# Substitutions in a minibinder against SpoIIAA-like

The target is the SpoIIAA-like protein from Cytophagales.

Target sequence: MADVTVFKQPYCEIVERENGVLYAKWMGFLKPDEVRAGCAFMTDLIKEKSYKVHLSDHRDLKVLSKDVQDYLVLEWFPEVESIGMVKVAALVSPDVFAKATVEKVNNEAKVGFLSITTFGNEEDCLNWLLN

Starting minibinder sequence: DEDDEDLEGLTPEQRRRRERRRPEYREARRLLGDPALMRKIERALDKMPEEAAEARLAENLAYLQ

Co-folded model of the target and the binder:
């Protein structure tokens, strides 16, 4: 089984990884509609294929606006938890604004059992997600 | 002044950089709505080369406005 790119936009690329990880890369300054589009697409995949672990690659991500932060904290993370997601690894952005706003979201997400953890490189993300 | 409370431990050059950026830092803090978050950002910018820190601040501030 090879990796399959299933969503490709200037702001987001989603890949079904051969190893069973649902991967998304977020790029640039995201508009709320762009986040909702990529996240809604992933929600449908999680429901359809029962993905349990997600890698969110933020290496090209810039600051998250307040509206995007609120959507993730209050709506999307609770939703994906409710349909079976158990681990999300965030691959850290080198941009200090992006890093800080993502850390805020991850700390404030309204989830009970879903584990959201940040790592500095992809290998650490994958090791945590798959073990 | 809340913006100035973390000046302890900075080199004279880092303090001058903070002073030059003070209007942008106040605006970013206002737009982010979280002073503690902004203090973490300021500390991270202090550790970067000046050109890189200026570019990051200008780009993100323009977006936040």
């Amino acid at each position: 089984m090879a990796d399959v790119t299933v969503f490709k936009q200037p702001y987001c690329e989603i890949v079904e990884r051969e190893n069973g990880v649902l991967y998304a890369k977020w790029m640039g300054f995201l508009k709320p509609d762009e986040v909702r589009a990529g996240c809604a697409f992933m929600t449908d995949l999680i429901k359809e294929k029962s993905y349990k672990v997600h890698l969110s690659d933020h290496r090209d991500l810039k600051v998250l606006s307040k509206d995007v932060q609120d959507y993730l904290v209050l709506e999307w993370f609770p939703e994906v938890e409710s349909i079976g997601m158990v681990k999300v690894a965030a691959l850290v952005s080198p941009d200090v604004f992006a890093k800080a706003t993502v850390e805020k979201v991850n700390n404030e997400a309204k989830v009970g059992f879903l584990s959201i953890t940040t790592f500095g490189n992809e290998e650490d993300c994958l090791n945590w997600l798959l073990n | 002044d809340e913006d100035d409370e973390d000046l302890e431990g900075l080199t004279p050059e880092q303090r001058r950089r903070r002073e030059r950026r003070r209007p942008e830092y106040r605006e970013a803090r206002r737009l982010l709505g979280d002073p503690a978050l902004m203090r973490k950002i300021e500390r991270a910018l202090d550790k970067m080369p000046e050109e890189a820190a200026e570019a990051r601040l200008a780009e993100n501030l323009a977006y936040l406005q």

Every binding outcome here is judged from the interface of a modelled structure, so structures and outcomes alike are computed rather than measured.

## Isoleucine in place of Arg56

With isoleucine in place of Arg56 in the starting binder, predicted binding is reduced. Arg56, on helix 4, forms a salt bridge with the target's Asp95, although it also lies near the like charge of Lys62. The variant cannot be placed reliably on the target, so the cost could come from the lost charge or from isoleucine's shorter, branched shape. The starting design remains the parent, the best design so far, on which the next variant is built.

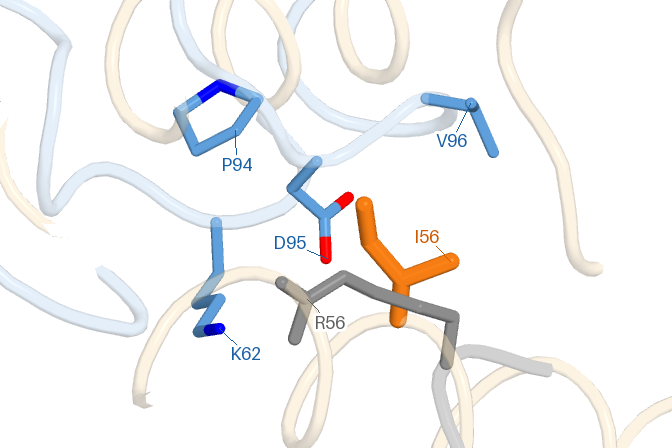
Isoleucine (orange) in place of Arg56 (gray), overlaid on the parent's pose, with target residues Lys62, Pro94, Asp95 and Val96 in blue. Dashes in these pictures mark polar contacts in a single prediction; the text goes by what most predictions agree on, which may be fewer bonds.

## Lysine in place of Pro35

Lysine in place of Pro35 improves predicted binding, and this variant becomes the parent. Neither residue makes a steady target contact from this site in helix 3, but the binder's Arg56 gains a hydrogen bond to the backbone of target Pro94. The benefit is probably indirect: removing proline's rigid ring may let the helices settle differently.

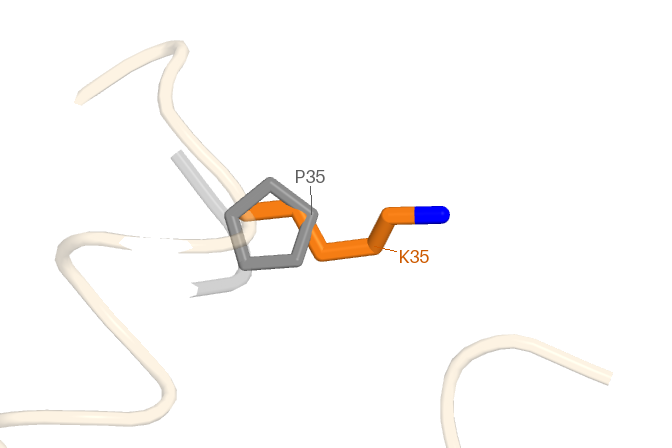
Lysine in place of Pro35, with no target residue near enough to draw.

## Isoleucine, glutamate, tyrosine and glutamate in place of Leu31, Leu57, Glu59 and Tyr63

This variant puts isoleucine in place of Leu31, glutamate in place of both Leu57 and Tyr63, and tyrosine in place of Glu59, and predicted binding is greatly reduced. In the parent, Leu57 rests on target Phe97, Glu59 and Tyr63 meet target Phe29, and Leu31 has no steady partner. No dependable complex emerges for the variant. Carboxylates are plausibly poor partners for those aromatic rings, but no single substitution can be blamed.

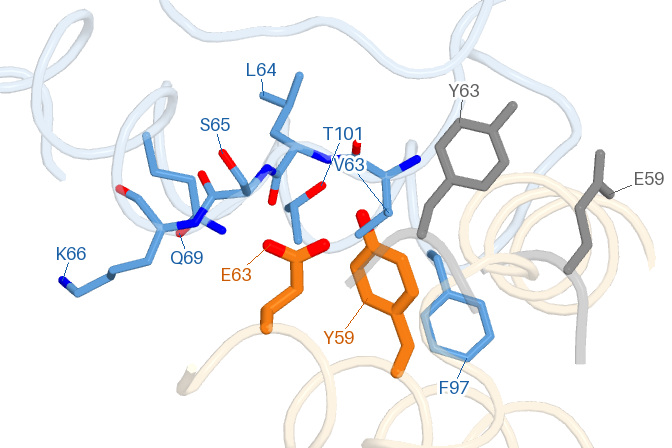
Tyrosine in place of Glu59 and glutamate in place of Tyr63, overlaid on the parent's pose, with target residues including Val63, Ser65 and Phe97.

## Valine in place of Met48

Predicted binding falls sharply with valine in place of Met48. The methionine lies in a binder loop and only grazes target Val96, yet the variant has no well-defined position on the target. So slight a contact does not explain the loss; valine's branching near the backbone may disturb the loop between helices 3 and 4.

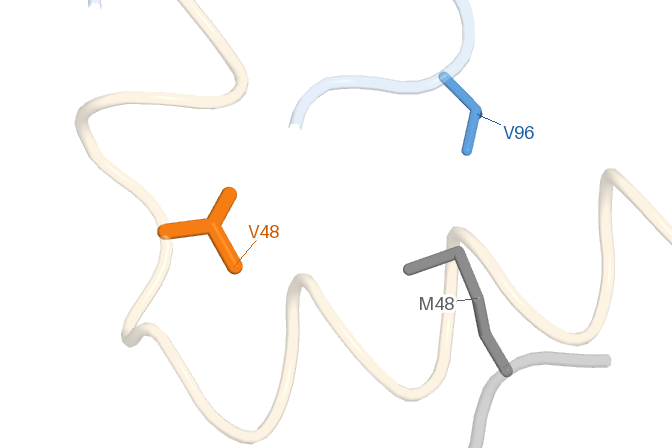
Valine in place of Met48, overlaid on the parent's pose beside target Val96.

## Lysine, phenylalanine, proline and asparagine in place of Leu37, Ile41, Leu57 and Glu59

Together, lysine in place of Leu37, phenylalanine in place of Ile41, proline in place of Leu57 and asparagine in place of Glu59 greatly reduce predicted binding. The three original aliphatic side chains cover the target helix at Phe97, Ala100, Thr101 and Lys104, while the variant's contacts are uncertain. The new lysine could repel target Lys104, and proline could break binder helix 4, though these effects are not separated.

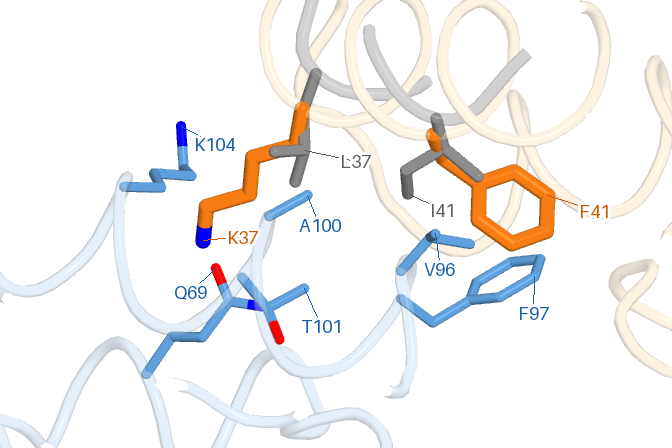
Lysine in place of Leu37 and phenylalanine in place of Ile41, overlaid on the parent's pose, with target residues including Phe97, Ala100 and Lys104.

## Methionine in place of Glu59

Methionine in place of Glu59 is enough alone to reduce predicted binding greatly. The glutamate lies against target Phe29 and forms a salt bridge with Lys62, despite the nearby negative charge of Asp95. Methionine yields no convincing bound arrangement. It could in principle still cover an aromatic ring, which suggests that the carboxylate is what matters here.

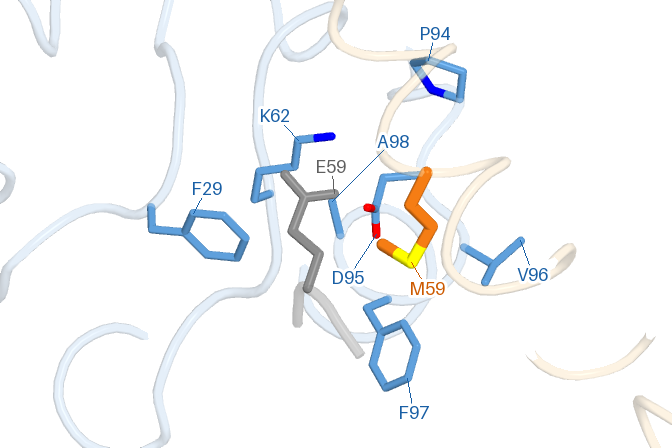
Methionine in place of Glu59, overlaid on the parent's pose, with target residues including Phe29, Lys62 and Asp95.

## Methionine in place of Ile41

With methionine in place of Ile41, predicted binding is reduced. Isoleucine reaches from helix 3 to both Phe97 and Ala100 of the target, whereas methionine keeps only Phe97. Along the same helix, Leu37 loses target Lys104 and Leu45 loses target Val96. The binder's Arg56 and Tyr63 gain hydrogen bonds to the target backbone, but these apparently do not offset the looser seating of helix 3.

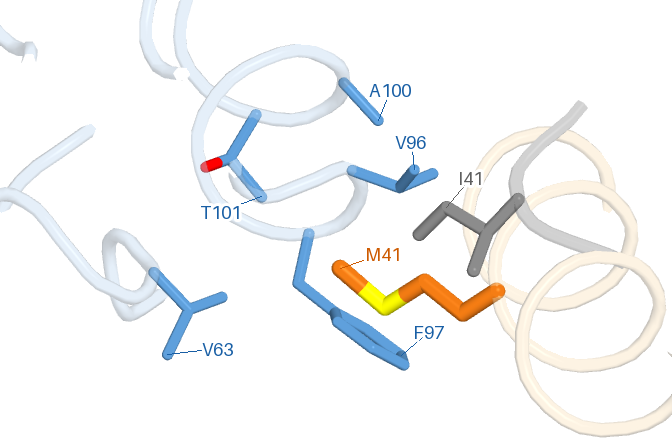
Methionine in place of Ile41, with target Val63, Val96, Phe97, Ala100 and Thr101.

## Lysine in place of Glu24

Lysine in place of Glu24 leaves predicted binding essentially unchanged, and the parent is kept. Neither side chain at this helix 2 position steadily engages the target, which probably explains why a full charge reversal is tolerated.

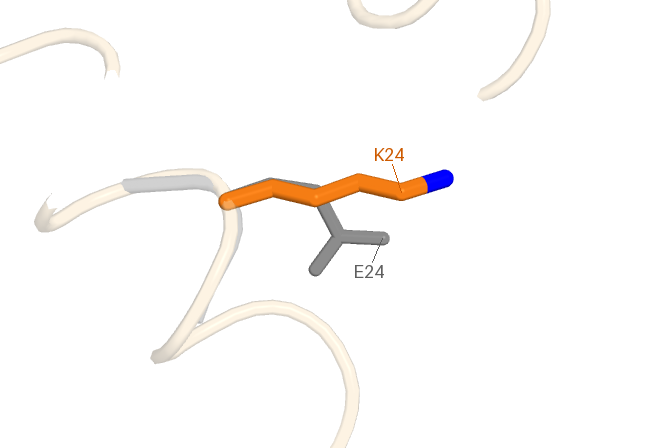
Lysine in place of Glu24, with no target residue within drawing range.

## Leucine in place of Ile41

Predicted binding is greatly reduced by leucine in place of Ile41. The parent's contacts with target Phe97 and Ala100 give way to a complex too uncertain to interpret. Leucine matches isoleucine in size and differs in where it branches. Taken with the methionine result, this suggests that the site depends on shape as well as hydrophobicity.

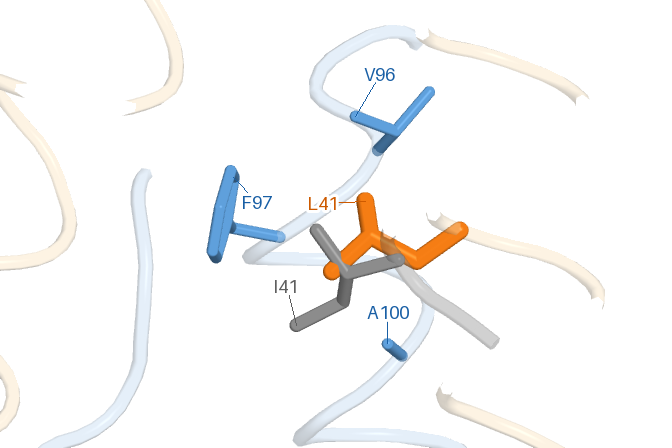
Leucine in place of Ile41, with target Val96, Phe97 and Ala100.

## Proline, lysine, histidine and phenylalanine in place of Ala44, Glu59, Asn60 and Tyr63

A variant with proline in place of Ala44, lysine in place of Glu59, histidine in place of Asn60 and phenylalanine in place of Tyr63 has greatly reduced predicted binding. In the parent, Ala44 touches target Val96, and Asn60 hydrogen-bonds to target Asp95 and the backbone of Val63. The variant finds no trustworthy fit. A proline within helix 3, a positive charge facing target Lys62 and disrupted hydrogen bonds are all possible causes.

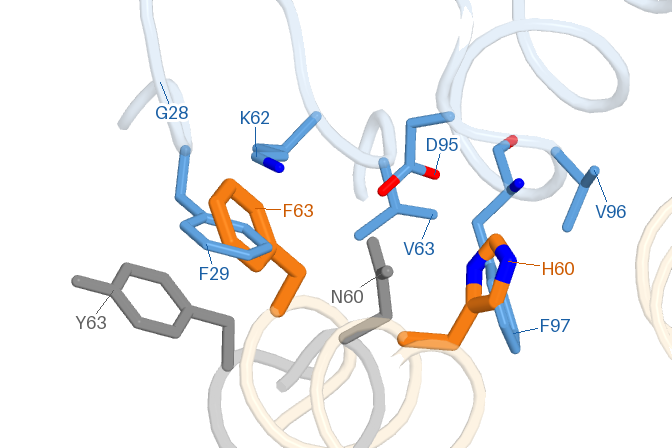
Histidine in place of Asn60 and phenylalanine in place of Tyr63, overlaid on the parent's pose, with target residues including Phe29, Val63 and Asp95.

## Tyrosine and tryptophan in place of Leu31 and Leu57

Tyrosine in place of Leu31 and tryptophan in place of Leu57 bring a large reduction in predicted binding. Of the two leucines, only Leu57 steadily contacts the target, at Phe97, and the variant's placement is unresolved. The bulkier rings may crowd either the interface or the binder's own core.

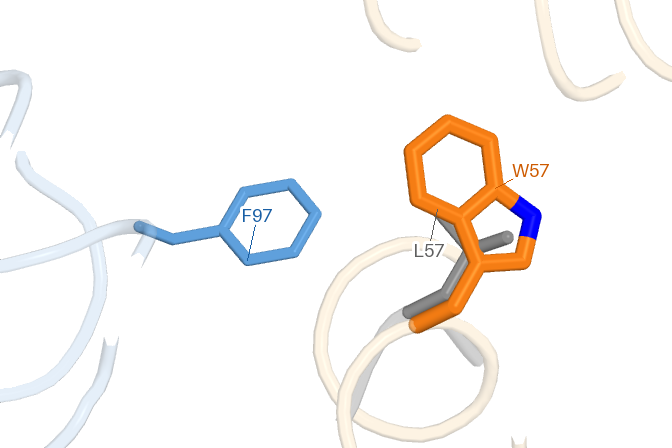
Tryptophan in place of Leu57, beside target Phe97.

## Threonine in place of Asp34

With threonine in place of Asp34, predicted binding drops steeply. From the loop before helix 3, the aspartate forms a salt bridge with target Lys104, though it is also close to target Glu108. Neutral threonine cannot make that charge pair, and the variant has no reliable docking geometry. The bridge may anchor this end of the interface, or aspartate may help to cap the helix.

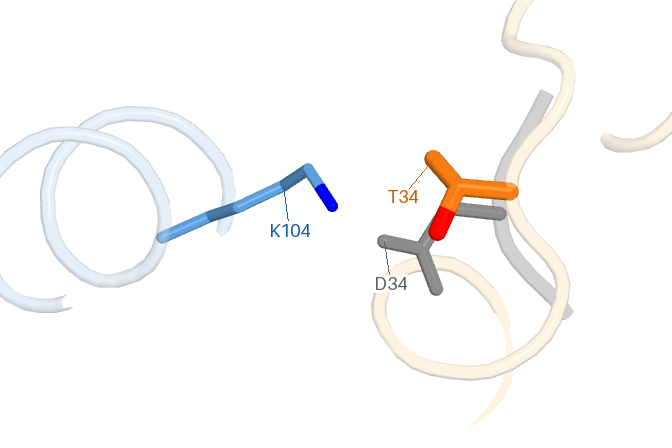
Threonine in place of Asp34, overlaid on the parent's pose beside target Lys104.

## Lysine and phenylalanine in place of Arg56 and Tyr63

With lysine in place of Arg56 and phenylalanine in place of Tyr63, predicted binding is greatly improved, and both pass into the new parent. Lys56 retains the salt bridge to target Asp95 and the contact with Phe97, but lacks arginine's hydrogen bond to Pro94. Where the parent's tyrosine meets only target Phe29, Phe63 also reaches Leu30 and Val63, and binder Leu64 gains contact with target Ser65.

Removing the hydroxyl may let the ring sit better on this nonpolar patch, although neither substitution is tested alone. The gain comes even as Leu57 loses target Phe97, Glu59 loses its bridge to target Lys62, and Asn60 loses its hydrogen bond to target Val63, so none of those interactions seems indispensable by itself.

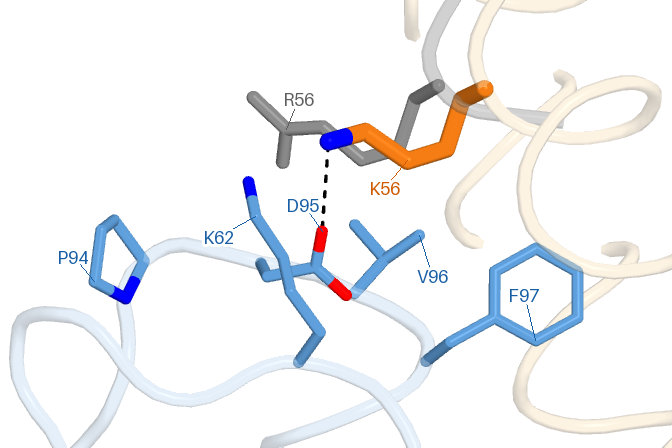
Lysine in place of Arg56, with target Lys62, Pro94, Asp95, Val96 and Phe97.

## Lysine, methionine, glutamate and methionine in place of Glu24, Glu42, Lys47 and Lys56

This variant combines lysine in place of Glu24, methionine in place of both Glu42 and Lys56, and glutamate in place of Lys47, and predicted binding is improved. It becomes the parent. Of these positions, only 56 steadily touches the target. Methionine gives up the salt bridge but still lies against target Asp95 and Phe97, adds Val96, and removes a positive charge beside Lys62.

Elsewhere, Leu57 regains target Phe97, Glu59 pairs again with target Lys62, and Asn60 meets target Phe29. Better packing and less repulsion at position 56 are a plausible explanation, but the other three substitutions may contribute indirectly.

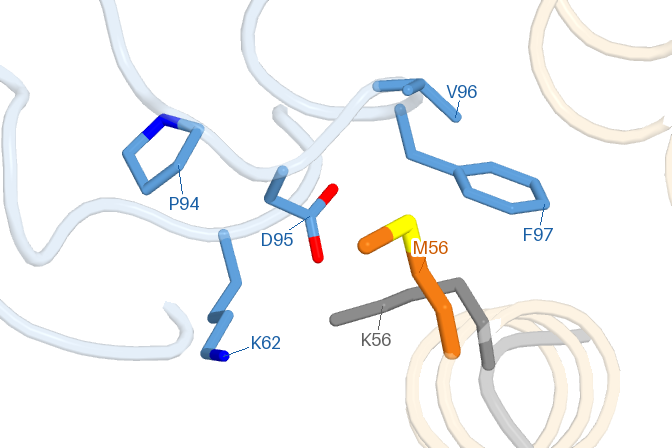
Methionine in place of Lys56, with target Lys62, Pro94, Asp95, Val96 and Phe97.

## Phenylalanine in place of Leu32

Phenylalanine in place of Leu32 reduces predicted binding. The leucine, on helix 2, only brushes the target, whereas the ring presses against its Val63, Phe97 and Thr101. Meanwhile, binder Asp34 loses its packing against target Lys104. The added bulk may act as a wedge, making new contacts at the expense of the existing fit.

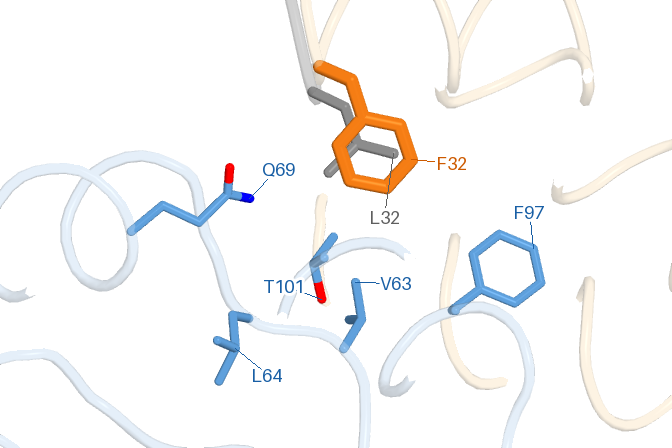
Phenylalanine in place of Leu32, with target Val63, Leu64, Gln69, Phe97 and Thr101.

## Phenylalanine, valine, leucine and phenylalanine in place of Ile41, Ala44, Glu59 and Leu64

When the binder carries phenylalanine in place of both Ile41 and Leu64, valine in place of Ala44 and leucine in place of Glu59, predicted binding is greatly reduced. All four original residues touch the target, with Leu64 resting on its Val63 and Ser65, and no credible complex is predicted without them. Positions 41 and 59 are each sensitive to single substitutions, making them likely contributors.

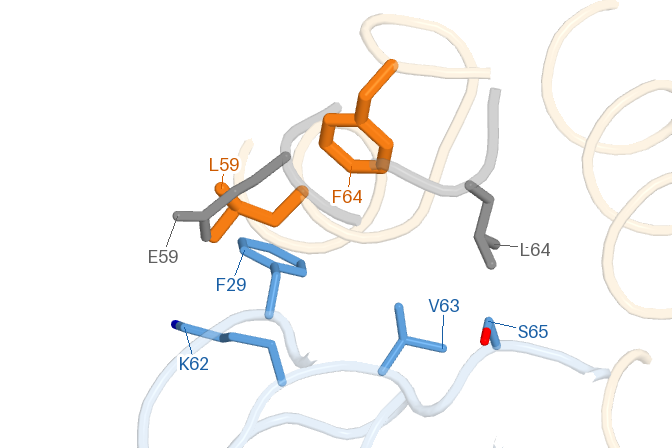
Leucine in place of Glu59 and phenylalanine in place of Leu64, overlaid on the parent's pose, with target Phe29, Lys62, Val63 and Ser65.

## Alanine, asparagine, serine and lysine in place of Leu37, Lys40, Met56 and Glu59

Alanine in place of Leu37, asparagine in place of Lys40, serine in place of Met56 and lysine in place of Glu59 together reduce predicted binding greatly. Ala37 only skims target Ala100 and Lys104, and Ser56 scarcely reaches target Val96 and Phe97, all surfaces that the longer side chains cover. Position 40 stays marginal, near target Glu103. Lys59 loses target Phe29 and sets a like charge beside Lys62 instead of a salt bridge. Thinner packing and repulsion probably act together.

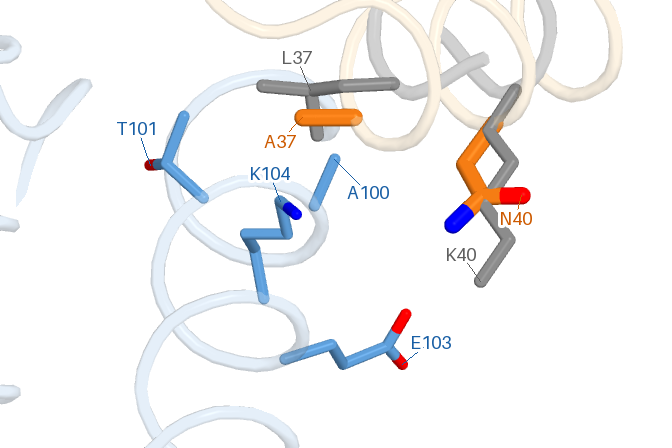
Alanine in place of Leu37 and asparagine in place of Lys40, with target Ala100, Thr101, Glu103 and Lys104.

## The substitutions carried forward

The best design has lysine in place of Glu24 and Pro35, methionine in place of Glu42 and Arg56, glutamate in place of Lys47, and phenylalanine in place of Tyr63. Its interface is modelled with confidence, and its predicted binding is greatly improved over the start.

Final sequence: DEDDEDLEGLTPEQRRRRERRRPKYREARRLLGDKALMRKIMRALDEMPEEAAEAMLAENLAFLQ

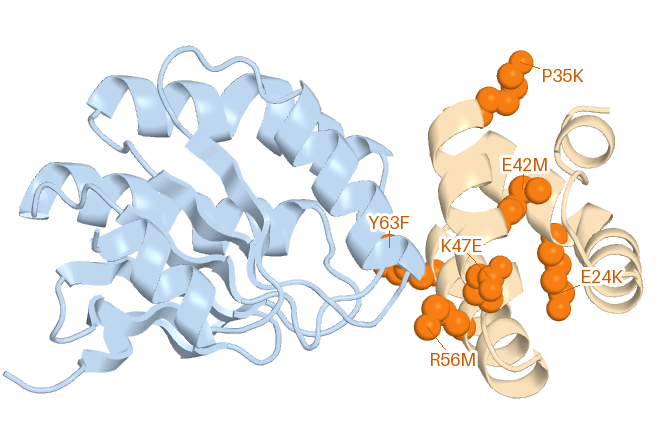
The final complex, with the target in pale blue, the binder in pale orange and side chains that differ from the start as orange spheres.

The predictions favor a closely fitted nonpolar surface over the target's Val96, Phe97 and Ala100, supplied by binder Leu37, Ile41, Ala44, Leu45, Met56 and Leu57. Position 41 prefers isoleucine to either leucine or methionine. Position 56 appears to suit a long side chain without branching near the backbone, and it need not be charged. At the target's Phe29, Val63 and Ser65, the favored design presents Phe63 and Leu64.

Around this packing, the predictions favor keeping three polar binder residues: Asp34 facing target Lys104, Glu59 facing target Lys62, and Asn60 hydrogen-bonding to target Asp95 and the Val63 backbone. They disfavor removing either acidic group, enlarging Leu32 to phenylalanine, or putting valine in the loop at position 48. With less certainty, because the evidence comes from combined substitutions, they also argue against prolines within the contacting helices and against burying new charges or shortening side chains at the nonpolar contacts.